Sequence changes in a nanobody modelled against the insect cell-adhesion protein Dscam2

Target, Down syndrome cell adhesion molecule-like protein Dscam2 from Paraneoptera, possibly a single domain of it: MCAGASYDSQGPTFTVEPPPRVDLTNEGGAGVECSGRGNPAPRVEWHQGGGLGGLGQGEAGAGVRTVPGVRHLLDNGSLVFPPFQAAAFRQDIHWGVYRCVLSNSVGVVVSRDVAVRAGELPKAQGDMS
Binder, starting nanobody of 125 residues: QVQLVESGGGSVQAGGSLRLSCAASGSTSSIFAMGWFRQAPGKEREGVAALIIELGSSYYANSVKGRFTVSLDNAKNTVYLQMNSLKPEDTALYYCAAKRSTGGNLFNPEGYDYWGQGTQVTVSA

Both chains are numbered sequentially as shown, so the nanobody numbers do not follow an antibody scheme. The site on the target combines strand residues (A30, G31, V32, H72, L74, S78, V80) with loop residues (E27, G28, G29, E33, D75, P82, P83). It is a largely nonpolar surface with acidic residues at E27, E33 and D75. In the starting nanobody, F32 of CDR1 lies against target L74 and V80. In CDR2, L55 covers H72 and L74, Y59 covers P82 and P83, and E54 hydrogen-bonds to the backbone of D75 despite the like charge there. CDR3 supplies the rest: S101 and T102 bond to E33, T102 also to S78, G104 pairs backbone to backbone with G31, N105 bonds to T25, L106 pairs with the backbone of G28 and touches P83, and F107 rests on E27. All structures and effects described here are model-based predictions, and none has been tested experimentally.

The candidate S101W/T102S/G104F changes three neighbours in CDR3 and is predicted to be strongly harmful, so the parent sequence stays as it is. In the parent, S101 and T102 hold target E33, T102 also meets L74 and S78, and G104 pairs with G31. The model cannot place the new side chains reliably. Two bulky aromatics replacing small residues may crowd the loop, but the three effects cannot be separated.

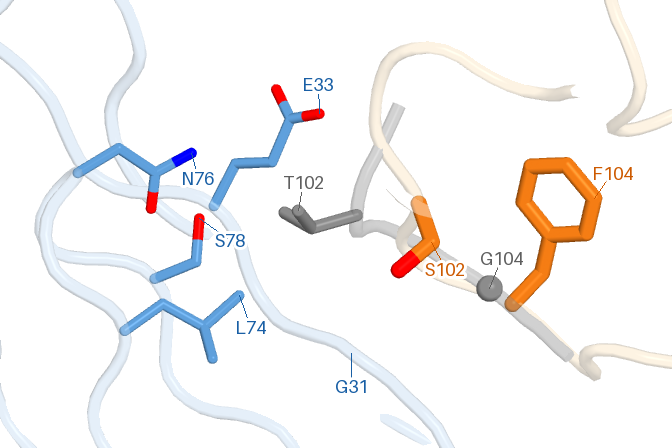
T102S and G104F near target residues G31, E33, L74, N76 and S78, with the old side chains in gray, the new ones in orange and the target's residues in blue. Only one of the repeated predictions is pictured each time, with dashes for its possible hydrogen bonds; the text counts only contacts that most of the models share.

L55F/Y59R/F107M spans CDR2 and CDR3, and by the model it is much less likely to bind; the parent sequence is kept. L55 had covered H72 and L74, Y59 the prolines P82 and P83, and F107 the target's E27. No dependable placement emerges for the replacements, so the contacts do not show which change is at fault. Arginine does put a charge where an aromatic ring had faced two prolines.

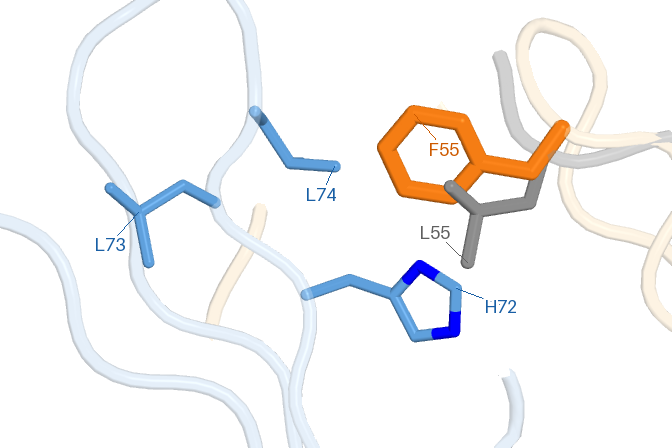
L55F beside target residues H72, L73 and L74.

The single change L106F, in CDR3, is predicted to boost binding, and it becomes part of the parent sequence. The backbone pairing with G28 survives, while the side chain moves from P83 to G29, A30, G31 and V80. The larger aromatic ring probably covers more of this nonpolar surface. Around it, N105 gains a bond to the backbone of G29 and F107 reaches G28, whereas F32 leaves V80 and the backbone of T102 releases E33.

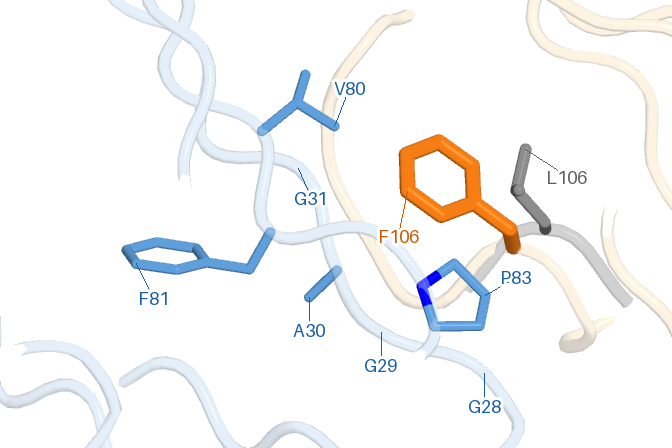
L106F among target residues G28, G29, A30, G31, V80, F81 and P83.

T102I/F106E, two more CDR3 changes, is expected to reduce affinity, and the parent sequence stands. T102 had bonded to S78 and F106 had covered G29, A30, G31 and V80. In the new model the nanobody sits elsewhere on the target: I102 makes only slight contact around R99, V110, S111 and R112, and E106 pairs with the backbone of V108. A charged glutamate is probably a poor substitute for phenylalanine on the original nonpolar patch, though the role of T102I remains unresolved.

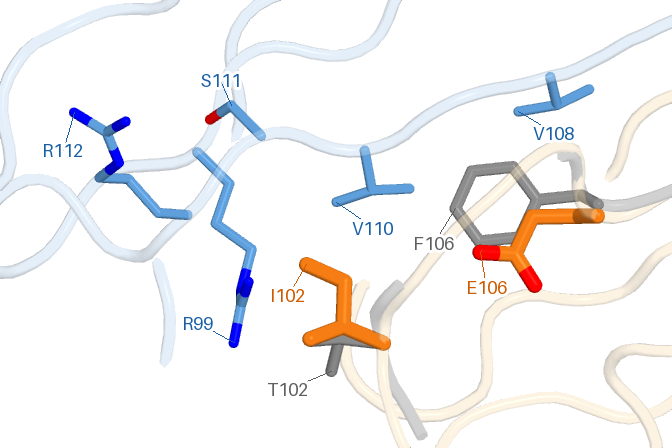
F106E and T102I near target residues R99, V108, V110, S111 and R112.

T102V/G103R, side by side in CDR3, is predicted to be helpful, and both changes are carried forward. V102 gives up the hydrogen bond to S78 but rests on S78 and E33. G103 had made only slight contact with G31, V32 and E33; R103 forms a salt bridge with E33. Opposite charges plausibly account for part of the gain, although the two changes are not tested apart. The gain comes despite lost hydrogen bonds from E54 to D75, S101 to E33 and N105 to G29.

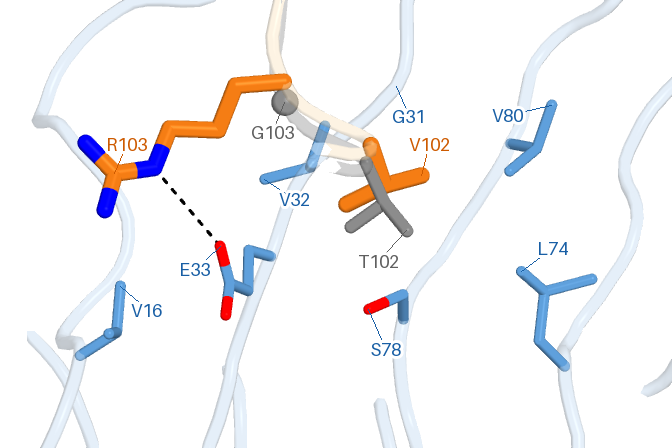
T102V and G103R near target residues V16, G31, V32, E33, L74, S78 and V80.

I52F/L55F/G104A, with two changes in CDR2 and one in CDR3, is predicted to be severely harmful, leaving the parent sequence unchanged. I52 had only grazed V80, L55 had covered H72, and G104 had paired with the backbone of G31. The model offers no reliable position for any of the three replacements, so the contacts do not explain the loss.

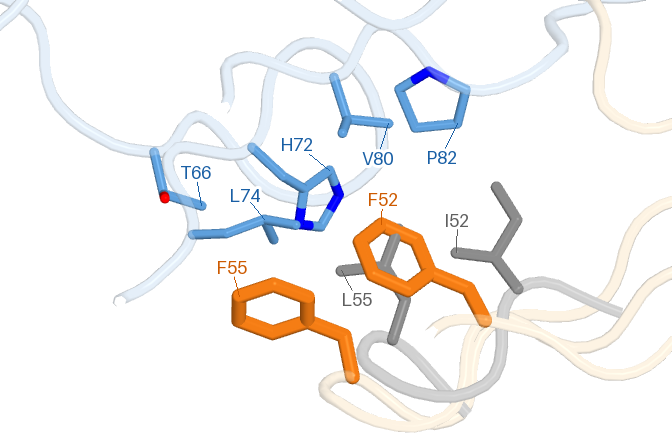
I52F and L55F near target residues T66, H72, L74, V80 and P82.

Y59L, a lone change in CDR2, is expected to hurt badly, and Y59 is retained. The tyrosine had spanned P82 and P83; the leucine keeps P83, loses P82 and touches G28 instead. Several contacts appear elsewhere, including L55 on V80 and N62 on E27, yet they do not rescue the prediction. An aromatic ring probably suits this proline pair better than a smaller aliphatic side chain.

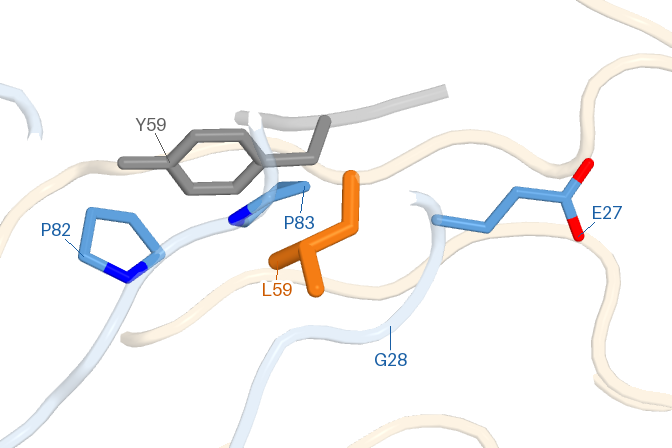
Y59L near target residues E27, G28, P82 and P83.

N105L, also a lone change, is predicted to diminish binding greatly; the parent sequence keeps N105. The asparagine had bonded to T25 and rested on G28. Leucine leaves both for L24, and F107 loses G28 as well. Having no polar group to bond with T25 may be part of the cost.

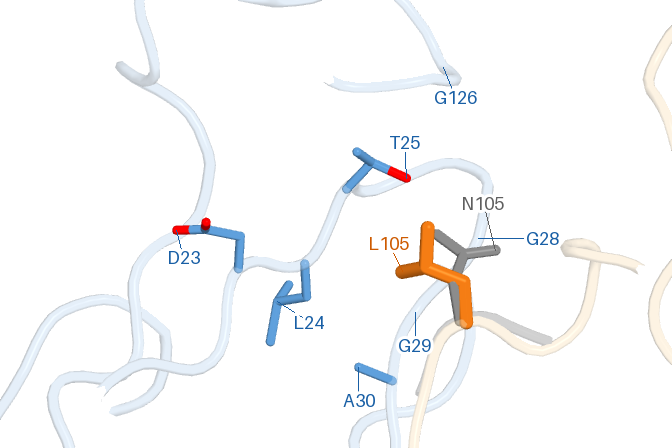
N105L near target residues D23, L24, T25, G28, G29, A30 and G126.

G104W/F107W places two tryptophans in CDR3 and is by the model far less likely to bind, so neither is kept. W104 finds no lasting contact with the target and the backbone pairing of G104 with G31 is gone. W107 shifts from G28 to E27, where it also bonds to the backbone. E54 and L55 gain contacts, but N105 loses T25 and F106 loses A30 and V80. The bulk at position 104 may disturb the loop, an inference that the paired change cannot confirm.

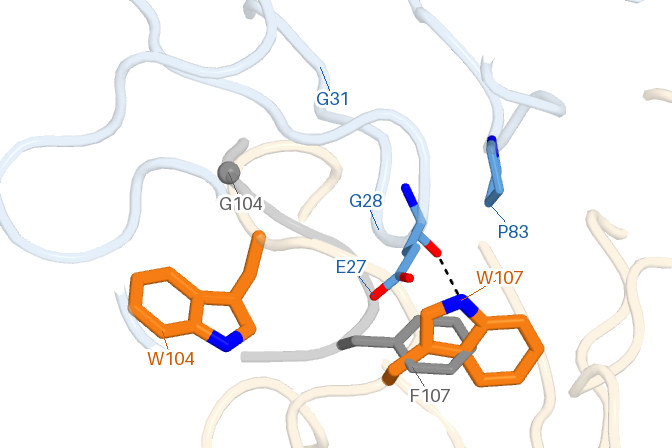
G104W and F107W near target residues E27, G28, G31 and P83.

L55F/G104D/F107W is expected to reduce affinity sharply, and the parent sequence remains. F55 actually extends its reach from H72 to L74, and W107 bonds to the backbone of E27. D104, however, loses the pairing with G31 and only skims A30, while N105 releases T25 and F106 releases A30. More contact at position 55 does not compensate, and the share of each change is unknown.

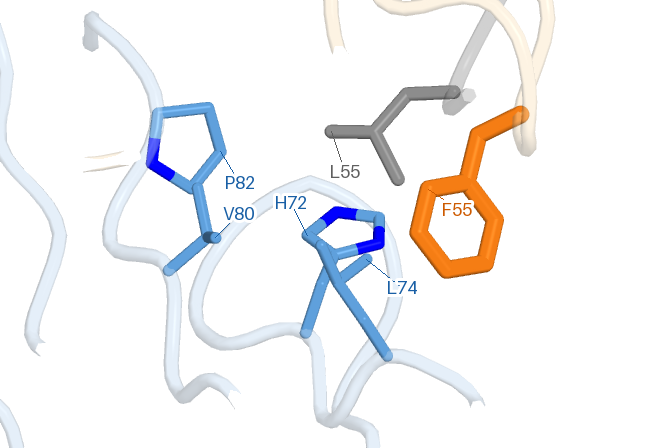
L55F near target residues H72, L74, V80 and P82.

R103E/N105D/F107L is predicted to be very harmful, and all three parent residues stay. R103 had formed a salt bridge with E33; E103 still touches V32 and E33 and bonds to the backbone of E33, but now sets like charges close together. D105 keeps G28 without the bond to T25, and L107 moves from G28 to E27. Charge repulsion at E33 is a likely contributor, not a proven sole cause.

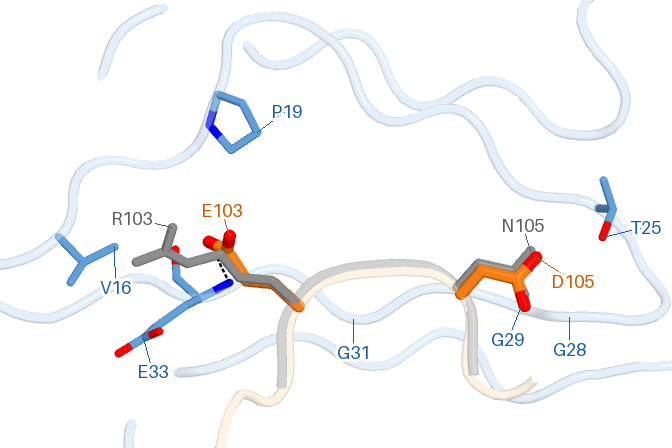
R103E and N105D near target residues V16, P19, T25, G28, G29, G31 and E33.

G104S/N105T, two small CDR3 changes, is predicted to weaken binding substantially, and the parent sequence is unchanged. S104 merely grazes A30 and G31 in place of the backbone pairing with G31. T105 touches G28 and G29 but no longer bonds to T25. R103 also loses its salt bridge with E33, which may matter more than the new contacts of E54, L55 and V102.

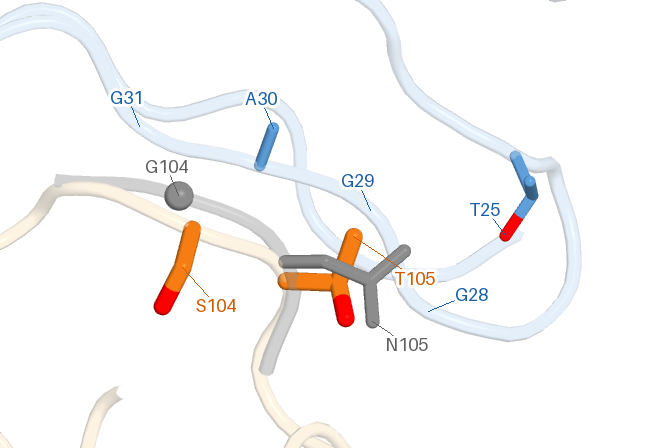
G104S and N105T near target residues T25, G28, G29, A30 and G31.

V102H, tested alone, is predicted to be harmful, and V102 remains. Histidine keeps the valine's contacts with E33 and S78 and adds hydrogen bonds to N76 and S78, along with one from its backbone to E33. The contacts therefore do not explain the result; a longer list of bonds does not guarantee a better prediction.

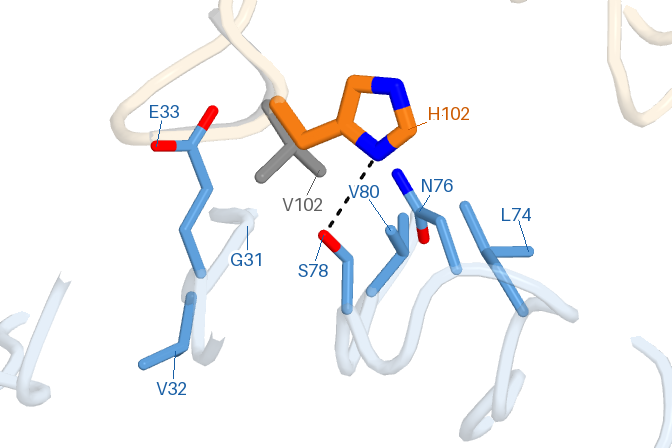
V102H near target residues G31, V32, E33, L74, N76, S78 and V80.

R103H/F107Q is less likely to bind, by the model, and is not adopted. H103 gives up the salt bridge with E33 and rests on P19, while Q107 stays on G28. V102 also leaves E33, and the new contacts of N105 with G29 and F106 with G31 do not offset the loss. Losing arginine's firm positive charge opposite E33 is a plausible reason, though F107Q may contribute.

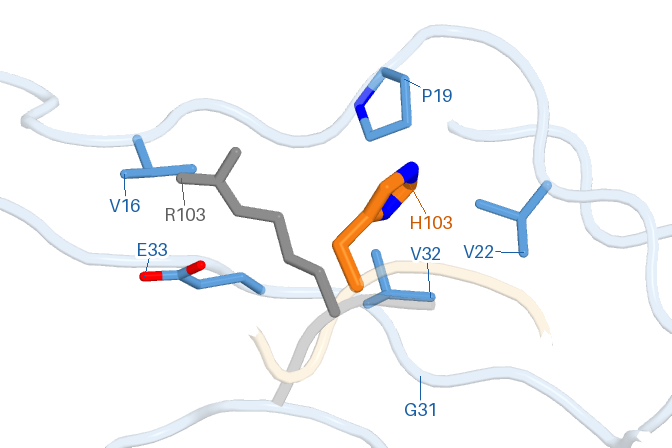
R103H near target residues V16, P19, V22, G31, V32 and E33.

F32Y/L55V/N105D touches all three CDRs and is expected to hurt, so the parent sequence holds. Y32 covers V80 as well as L74, and V55 stays on H72. D105 keeps G28 but loses the bond to T25, G104 loses its pairing with G31, and F106 leaves A30. E54 regains D75. No single change can be blamed.

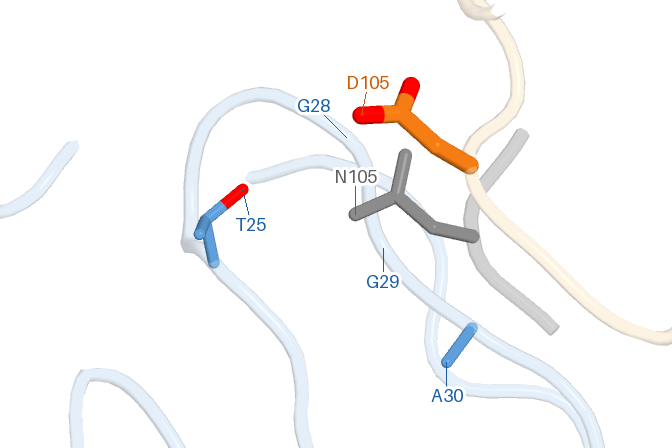
N105D near target residues T25, G28, G29 and A30.

F32Y/G104D is predicted to diminish binding, and both parent residues stay. Y32 again reaches V80 in addition to L74. D104 only skims A30 and lacks the pairing with G31, N105 loses T25, and F106 loses A30 and V80. The side chain at 104 may be unwelcome, but the effect of F32Y is not isolated.

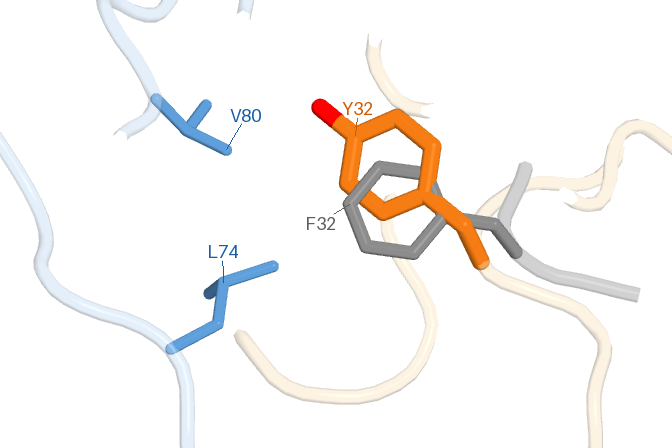
F32Y near target residues L74 and V80.

L55I/N105P/F106L is predicted to enhance affinity, and the three changes enter the parent sequence together. I55 stays on H72. P105 keeps G28 but cannot repeat the asparagine's side-chain bond to T25, so that bond is evidently dispensable in this setting. L106 retains the backbone pairing with G28 and returns from A30 and V80 to P83. E54 regains D75 and V102 gains V32, while G104 loses G31 and F107 loses G28. The contacts do not show which change helps.

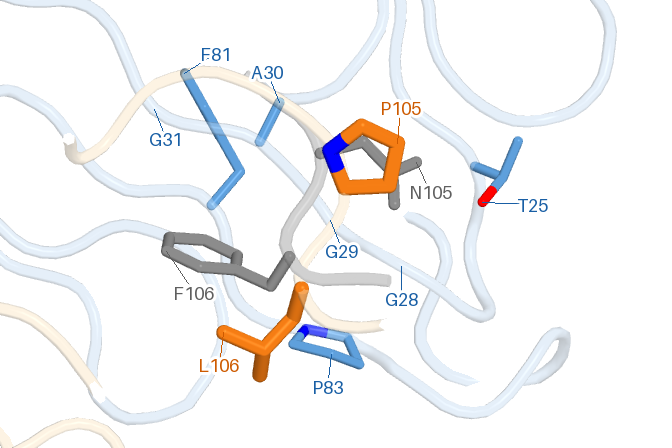
N105P and F106L near target residues T25, G28, G29, A30, G31, F81 and P83.

This last parent is the best sequence overall, and its predicted binding is far better than that of the starting nanobody. It differs from the start by L55I, T102V, G103R and N105P; position 106 is leucine again.

Final nanobody: QVQLVESGGGSVQAGGSLRLSCAASGSTSSIFAMGWFRQAPGKEREGVAALIIEIGSSYYANSVKGRFTVSLDNAKNTVYLQMNSLKPEDTALYYCAAKRSVRGPLFNPEGYDYWGQGTQVTVSA

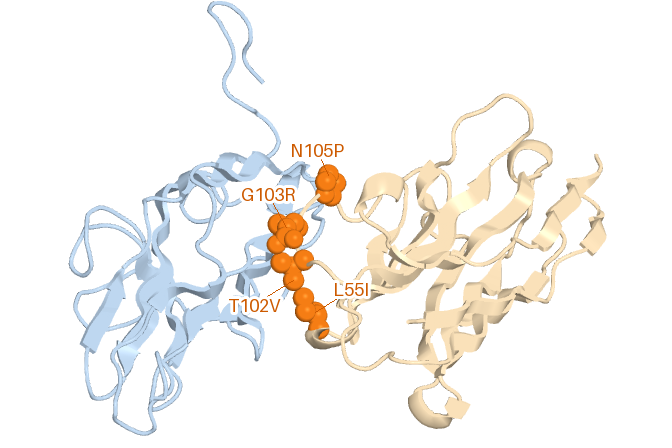
The whole final complex, with the target in pale blue, the binder in pale orange and the side chains that differ from the start as orange spheres.

The predictions favor a binder that covers the nonpolar surface and answers E33 with positive charge. Position 59 calls for an aromatic: Y59 spans P82 and P83, and leucine alone is costly. Position 106 suits a nonpolar side chain, either phenylalanine or leucine depending on its neighbours, and glutamate appears in a losing pair. At 103, arginine opposite E33 is favored over glutamate or histidine, though each was tried in company. Valine is favored at 102, where histidine alone does worse. Position 104 is best left as glycine, since every candidate replacing it, always alongside other changes, fares worse. At 105, leucine alone is harmful, while proline is accepted within a helpful trio. Position 55 accepts leucine or isoleucine against H72; phenylalanine occurs only in losing combinations. F32, on L74 and V80, is best kept, with the doubt that tyrosine was never tried alone. The main things to avoid are negative charge near E33, bulk at 104 and the loss of the aromatic ring at 59.